The target is DNA polymerase III subunit delta from Pseudomonas.

Target sequence: MNQHDQAAGLRQWAQQRVAQPTLMLFGSAKEAALAEQTLERWHRQGQRWVGDPACWQVRAVDNYRSDLPERWGVWIDSDLDAFRRTFTTLRRLREQGGPVQVLALHAGFAQQGLLNNLREAVQRYLGVRLLLITETHT

Starting binder sequence: MSGLNLKEVKERMREAADELRELAKKMPPAPKGIPKSIELYVNGVKIPMNLVPEELASPEIRKEFRRILKELKELAKLYSKLKKEEEAAQ

Predicted starting complex, target first:
């Protein structure tokens, strides 16, 4: 997999905007609030694809439906069991016909090794490209 | 409760990991092409991460899984605390 294909995938994911972009979060309303904070943090860190964080609508759902908006994310907790819970969530999303590209949202201090292992596992076993945003520590 | 050193915490984590491996043998088959678990390193200890949906297991198995995972979470926290103290003492 080359970097051009990954960058093109992220641009496509972000560029398919309507007047008010919607991030569908496979999770809870509490996680949706955390995701909103994450978008604001990424905006402050210079992630241009975010644009104005206030323009995003974050909608939490328990199940996939094909009539829902096409941009999907998942909240990843920072505890030991987060690997299993997130893997299970993404498996359910795929079984329901959900998208193969999913944005990873987290508090910014999650263990990087765990996130990389999760990305590899969901790609290998579920065919899901988990989009990880690299954050700078300065 | 915490009279343990780093070596003892790791040994307790290995014991809990072995309990998880035995418990995994009682889990129903994983969906096609997905292993029941994969091994991940946590604090230098291999921990099996169960990939079978929890709702497919009996209530008794789910309860035991949660008990062992809670113990592992506590041991991992203790490991991090002791490691930080060891580094501060050096």
């Amino acid at each position: 997999m080359n970097q051009h294909d990954q960058a093109a995938g992220l641009r496509q994911w972000a560029q398919q905007r309507v007047a008010q972009p919607t991030l569908m979060l496979f999770g809870s309303a509490k996680e949706a609030a955390l995701a909103e904070q994450t978008l604001e943090r990424w905006h402050r860190q210079g992630q241009r694809w975010v644009g104005d964080p206030a323009c995003w609508q974050v909608r939490a759902v328990d199940n996939y439906r094909s009539d829902l908006p096409e941009r999907w994310g998942v909240w990843i907790d920072s505890d030991l069991d987060a690997f299993r819970r997130t893997f299970t969530t993404l498996r359910r999303l795929r079984e329901q016909g959900g998208p193969v590209q999913v944005l990873a949202l987290h508090a910014g201090f999650a263990q990087q090794g765990l996130l990389n292992n999760l990305r590899e596992a969901v790609q290998r076993y579920l065919g899901v490209r988990l989009l990880l945003i690299t954050e700078t520590h300065t | 409760m915490s009279g343990l050193n780093l070596k003892e915490v790791k040994e307790r984590m290995r014991e809990a990991a072995d309990e998880l491996r035995e418990l995994a043998k009682k889990m129903p088959p994983a969906p096609k092409g997905i292993p029941k678990s994969i091994e991940l390193y946590v604090n230098g200890v291999k921990i099996p991460m169960n990939l079978v949906p929890e709702e497919l297991a009996s209530p008794e198995i789910r309860k035991e899984f949660r008990r062992i995972l809670k113990e592992l979470k506590e041991l991992a926290k203790l490991y991090s605390k002791l490691k930080k103290e060891e580094e501060a003492a050096q």

All structures here are predicted, and the binding outcomes are computed from their interfaces rather than measured.

## Positions 40 and 69

What happens when the starting binder takes two mutations, leucine 40 to tyrosine and leucine 69 to arginine?

Prediction: The variant is predicted to bind more weakly. In the starting binder, Leu40 on strand 1 rests against target Phe83 and Asn117, and Leu69 on helix 2 meets target Asp81. The variant cannot be placed reliably on the target, and neither mutation can be blamed alone.

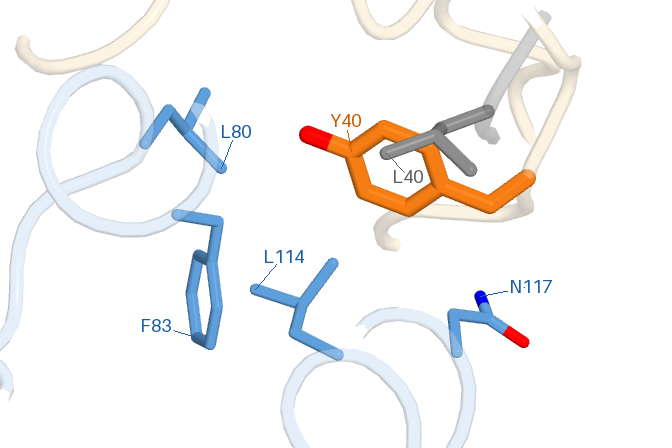
Leucine 40 to tyrosine is shown near target Leu80, Phe83, Leu114 and Asn117, with the old side chain gray, the new one orange and target residues blue. The close-ups each come from a single predicted structure, whose polar contacts are dashed; the description keeps to bonds found in a majority of the models.

## Position 33

How does the starting binder respond to mutating glycine 33 to isoleucine in a loop?

Prediction: Predicted affinity falls. Gly33 only grazes target Tyr125, and the variant's pose is too uncertain to assign new contacts. The loop may need glycine's small size or backbone freedom, both of which a branched side chain removes.

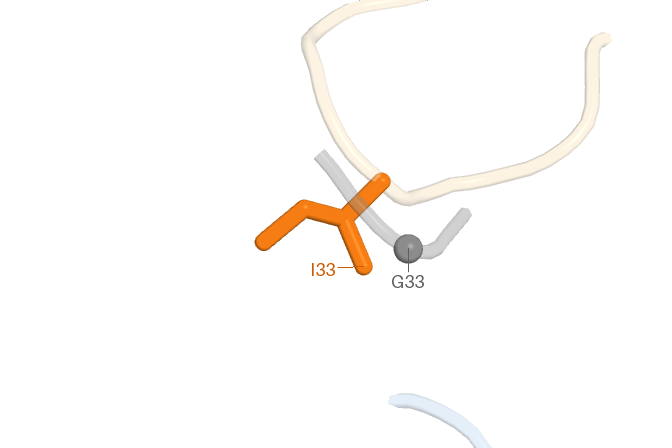
Glycine 33 to isoleucine is shown, with no target residue near enough to draw.

## Position 72

On the binder's helix 2, what comes of changing leucine 72 to tyrosine?

Prediction: The mutation is predicted to be neutral. Leu72 makes only glancing contact with target Leu80, so there may be little to lose, although the variant yields no dependable pose to check. The starting binder remains the running best.

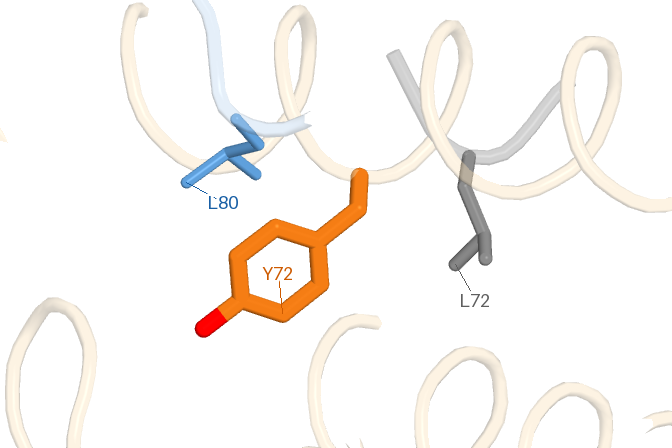
Leucine 72 to tyrosine appears beside target Leu80.

## Positions 50 and 54

Suppose the binder changes asparagine 50 to isoleucine on strand 2 and glutamate 54 to leucine in a loop. What follows?

Prediction: Predicted affinity rises sharply, and this variant becomes the running best. Both original residues only brush target Arg84. Ile50 does the same, but Leu54 settles against it. Arginine has a hydrocarbon stem and a flat charged group that a nonpolar neighbor can cover, which may explain the gain, though this variant alone cannot separate the two mutations.

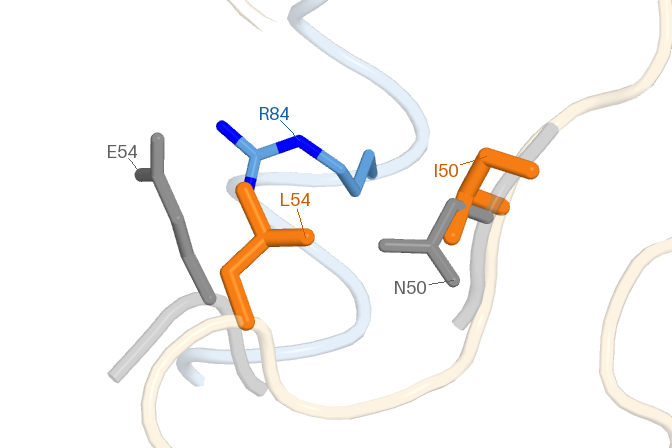
Asparagine 50 to isoleucine and glutamate 54 to leucine are drawn with target Arg84.

## Position 73

With Ile50 and Leu54 carried forward, what does lysine 73 to arginine do on the binder's helix 2?

Prediction: It is predicted to be harmful. Lys73 lies against target Asp79 and Leu80 and forms a salt bridge with Asp79, close to the like charge of target Arg85. Arg73 keeps the charge but loses the bridge and scarcely reaches Asp79 or Leu80. Its broader tip may be harder to accommodate here.

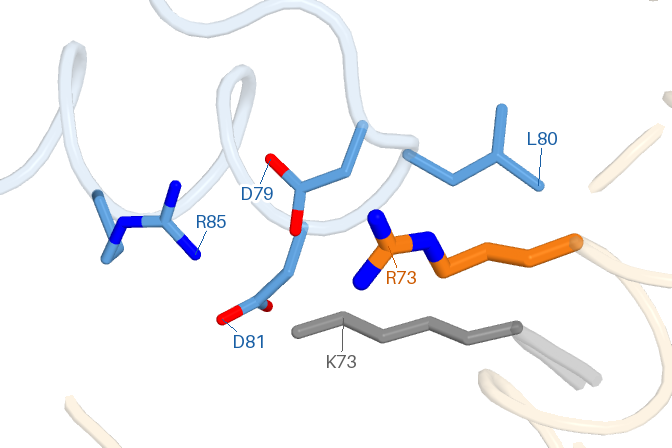
Lysine 73 to arginine is shown among target Asp79, Leu80, Asp81 and Arg85.

## Positions 72 and 73

What if the running best instead takes leucine 72 to phenylalanine together with lysine 73 to isoleucine?

Prediction: This variant is predicted to bind far more weakly. Phe72 loses leucine's faint contact with target Leu80, while Ile73 still meets Leu80 but cannot pair with target Asp79. Elsewhere, binder Pro53 shifts from target Arg91 to Thr88, and binder Phe65 leaves target Arg84. These changes suggest a wider rearrangement, attributable only to the pair.

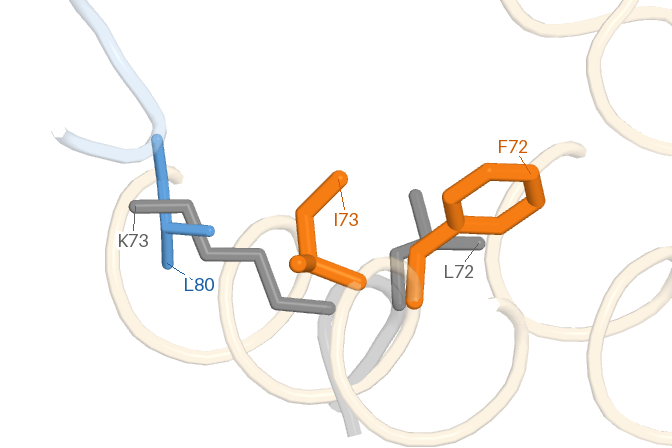
Leucine 72 to phenylalanine and lysine 73 to isoleucine appear with target Leu80, the old binder overlaid on the new pose.

## Position 73 with serine

How does the running best fare with lysine 73 to serine?

Prediction: Predicted affinity is essentially unchanged, and the running best keeps Lys73. Serine gives up the salt bridge to target Asp79 and only skims target Leu80, but it also removes a positive charge near target Arg85. These effects may cancel. Losing the bridge therefore seems insufficient to explain the two preceding outcomes.

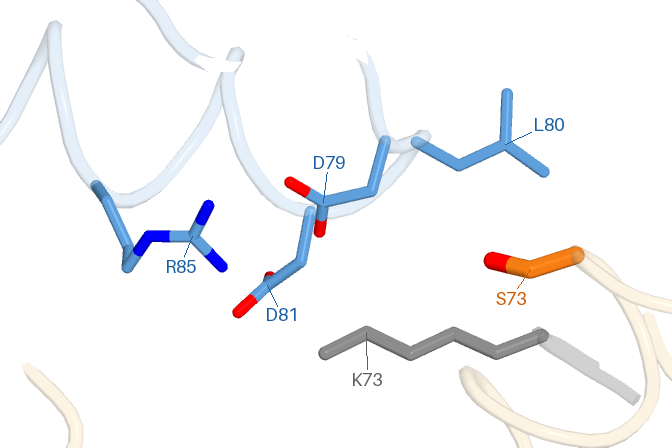
Lysine 73 to serine is drawn with target Asp79, Leu80, Asp81 and Arg85.

## Position 65

Earlier along the binder's helix 2, what is the effect of phenylalanine 65 to glutamate?

Prediction: Predicted affinity decreases. Phe65 leans on target Arg84. Glu65 keeps that contact and adds a salt bridge, and the backbone of binder Val52 gains a hydrogen bond to the same arginine. Those additions apparently fail to repay the loss of the ring, perhaps because drawing a carboxylate out of water is costly.

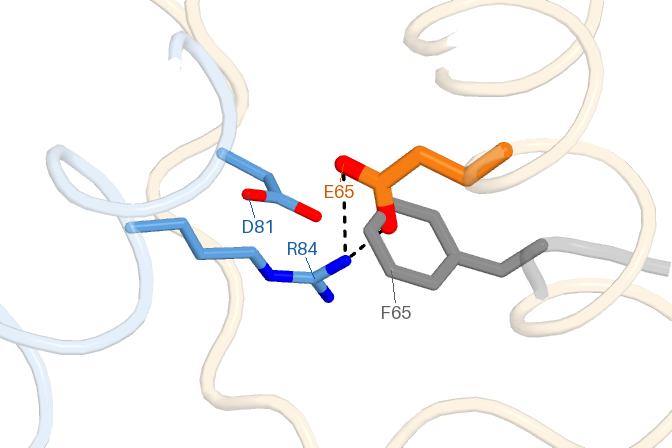
Phenylalanine 65 to glutamate is shown beside target Asp81 and Arg84.

## Position 35

What should we expect from proline 35 to isoleucine in a binder loop?

Prediction: The mutation is predicted to be strongly deleterious. Pro35 sits against target Tyr125, while the variant has no trustworthy pose. Proline both restrains a backbone and fits well against aromatic rings, so isoleucine may sacrifice loop shape as well as local fit.

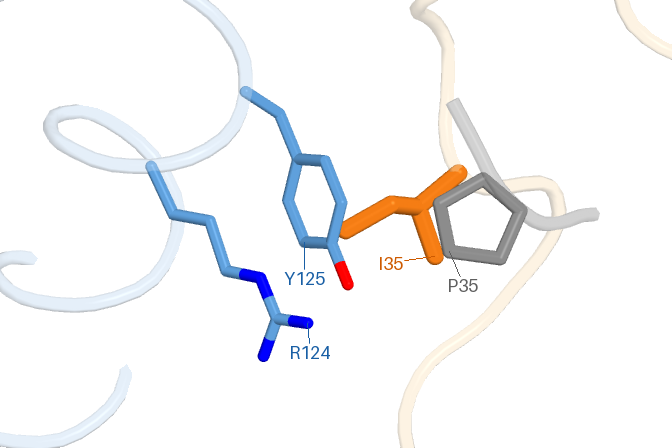
Proline 35 to isoleucine appears with target Arg124 and Tyr125, the variant overlaid on the earlier design's pose.

## Position 65 with tyrosine

How does phenylalanine 65 to tyrosine affect the running best?

Prediction: The variant is predicted to bind more tightly and becomes the running best. Tyr65 preserves phenylalanine's contact with target Arg84 and adds both packing and a hydrogen bond with target Asp81. Unlike glutamate, tyrosine supplies a polar group while retaining the ring, which probably suits this pair of charged residues.

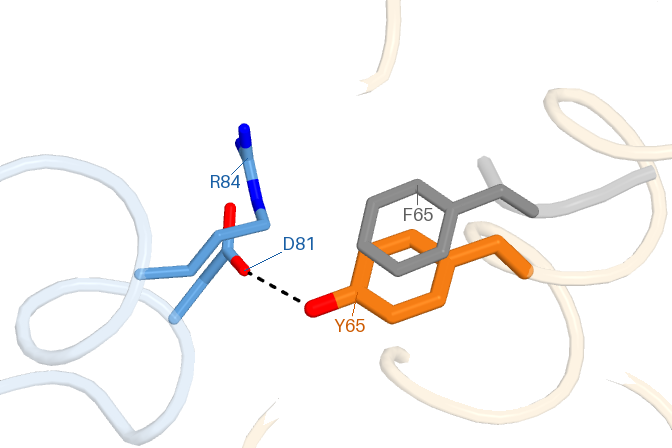
Phenylalanine 65 to tyrosine is drawn next to target Asp81 and Arg84.

## Position 54

With Tyr65 now in the binder, what results from leucine 54 to glutamate?

Prediction: Predicted affinity falls steeply. Glu54 exchanges leucine's packing against target Arg84 for a salt bridge, so nonpolar coverage seems more valuable here than charge pairing. Because binder Ile50 stays in place, this reversal shows that Leu54 matters to the prediction in its own right.

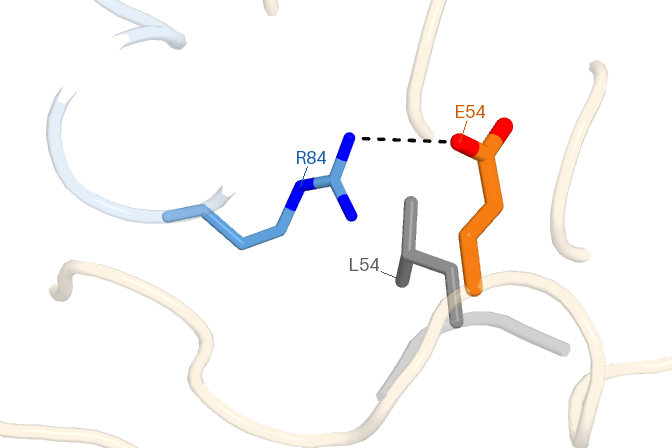
Leucine 54 to glutamate is shown with target Arg84.

## Position 49

On the binder's strand 2, what happens with methionine 49 to phenylalanine?

Prediction: The mutation is predicted to be deleterious. Met49 contacts target Phe83, and Phe49 reaches target Leu114 as well. The contacts do not explain the loss, though a flexible methionine may fit this surface more easily than a rigid ring.

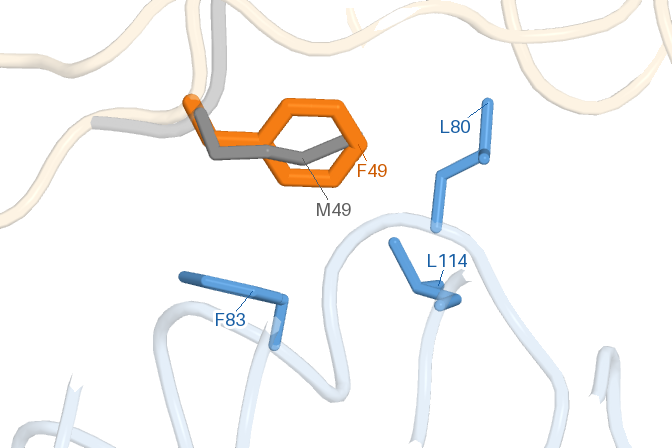
Methionine 49 to phenylalanine appears among target Leu80, Phe83 and Leu114.

## Position 40

What does the binder's strand 1 make of leucine 40 to arginine?

Prediction: Predicted affinity decreases greatly. Leu40 touches target Phe83 and Asn117, whereas Arg40 retains only Asn117. Binder Val42 also loses target Leu80, and binder Tyr65 no longer lies against target Arg84. In exchange, binder Ile38 and Leu69 reach target Tyr125 and Leu80, respectively, and binder Lys73 is no longer near target Arg85. A charge beside Phe83 likely unsettles the hydrophobic center of the interface.

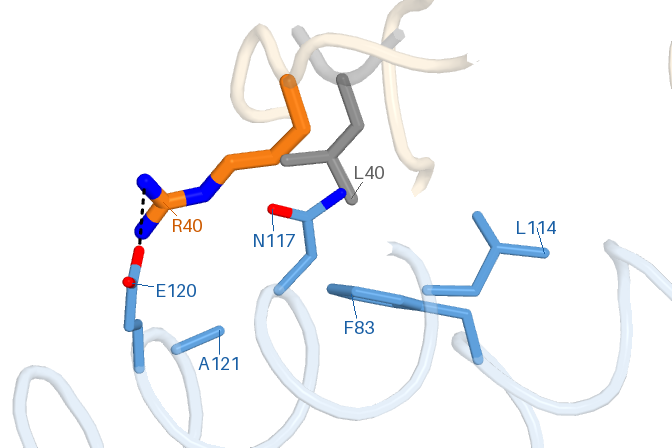
Leucine 40 to arginine is drawn with target Phe83, Leu114, Asn117, Glu120 and Ala121.

## Position 84

What follows from reversing a charge on the binder's helix 2, with lysine 84 to glutamate?

Prediction: The mutation is predicted to be harmless but brings no gain, so it is not kept. Neither side chain holds a lasting contact with the target, which is probably why the charge matters so little.

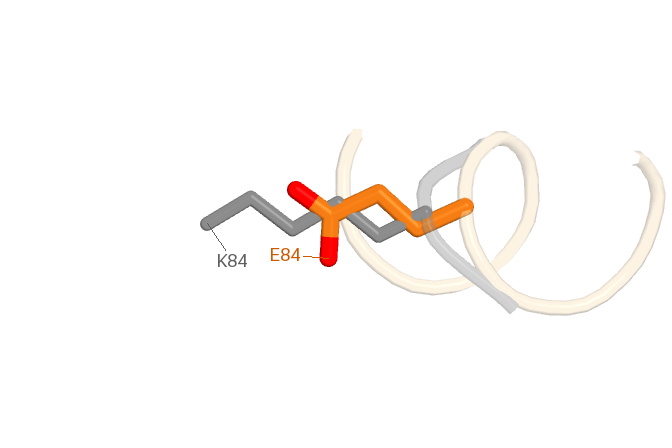
Lysine 84 to glutamate is shown with the old binder overlaid on the new pose and no target residue close enough to draw.

## Position 69

How does the binder fare with leucine 69 to methionine, also on helix 2?

Prediction: Predicted affinity increases, and Met69 joins the running best. Leucine contacts target Asp81, while methionine spans both Asp81 and Leu80. Target Leu80 also gains binder Ala76 as a neighbor and loses binder Lys73. The longer, unbranched side chain may let the helix cover this hydrophobic residue more snugly.

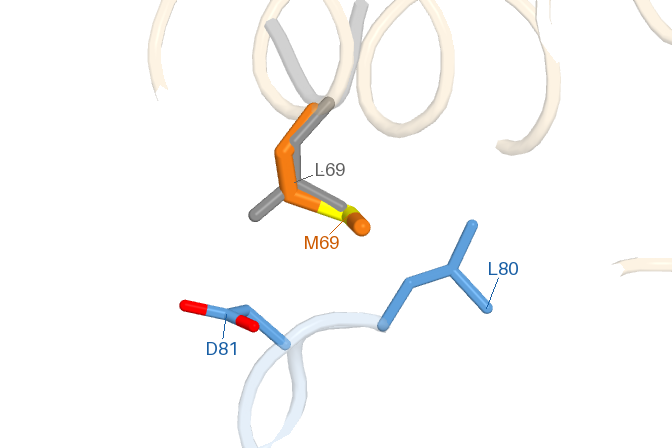
Leucine 69 to methionine appears beside target Leu80 and Asp81.

## Position 54 alongside Met69

In a binder that now carries Met69, what does leucine 54 to glutamate do?

Prediction: The variant is predicted to bind more weakly, though the drop is smaller than before. This time Glu54 rests against target Arg84, as leucine does, without a salt bridge. Glutamate trails leucine in both arrangements, supporting a preference for a nonpolar side chain.

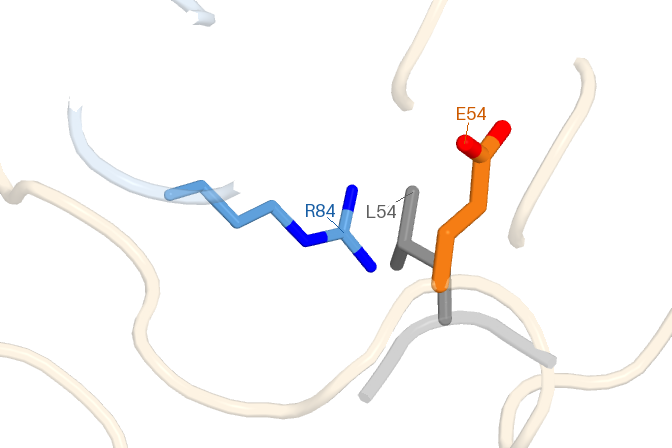
Leucine 54 to glutamate is drawn beside target Arg84.

## Position 65 with valine

What happens to the running best with tyrosine 65 to valine?

Prediction: The mutation is predicted to be very harmful. In the running best, Tyr65 lies against target Asp81 and Arg84 and hydrogen-bonds to both, whereas Val65 makes no consistent target contact. Target Leu80 also gains binder Met49 and loses binder Ala76. Valine lacks a hydroxyl and seems too short to replace the ring.

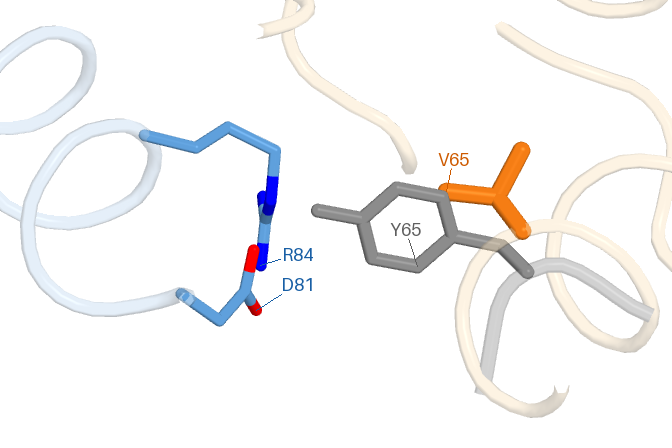
Tyrosine 65 to valine is shown with target Asp81 and Arg84.

## The overall best and what the target favors

The overall best carries asparagine 50 to isoleucine, glutamate 54 to leucine, phenylalanine 65 to tyrosine and leucine 69 to methionine. It is predicted to bind far more tightly than the starting binder, with a confidently modelled interface.

Final binder sequence: MSGLNLKEVKERMREAADELRELAKKMPPAPKGIPKSIELYVNGVKIPMILVPLELASPEIRKEYRRIMKELKELAKLYSKLKKEEEAAQ

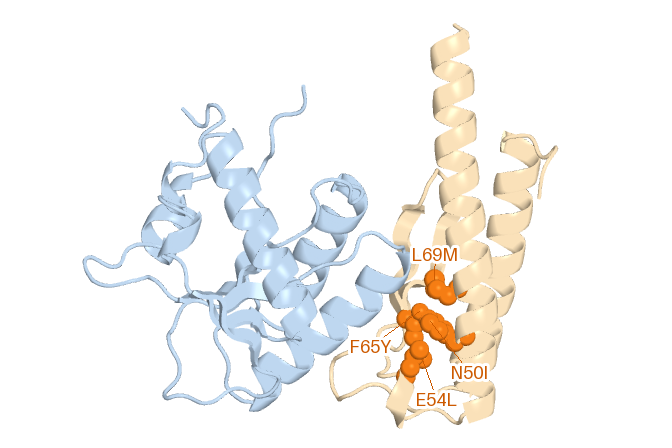
The whole final complex shows the target in pale blue and the binder in pale orange, with side chains that differ from the start as orange spheres.

The predictions favor nonpolar coverage of target Leu80, Phe83, Phe87 and Tyr125. Binder Ile38, Leu40, Met49 and Leu51 gather around Phe83, while binder Val42, Met69 and Ala76 cover Leu80. Binder Ile34 and Leu51 meet Phe87, and binder Pro35 and Ile38 meet Tyr125.

Even at charged target Arg84, the predictions favor packing over a salt bridge: leucine at binder position 54, and an aromatic ring at 65, preferably tyrosine, which also hydrogen-bonds to target Asp81. Binder Ile50 lies against Arg84 too, but its separate contribution is untested.

Within the binder, the predictions argue against glutamate at 54 or 65, valine at 65, arginine at 40 or 73, phenylalanine at 49, and isoleucine in place of Gly33 or Pro35. They accept either lysine or serine at 73, and either lysine or glutamate at 84.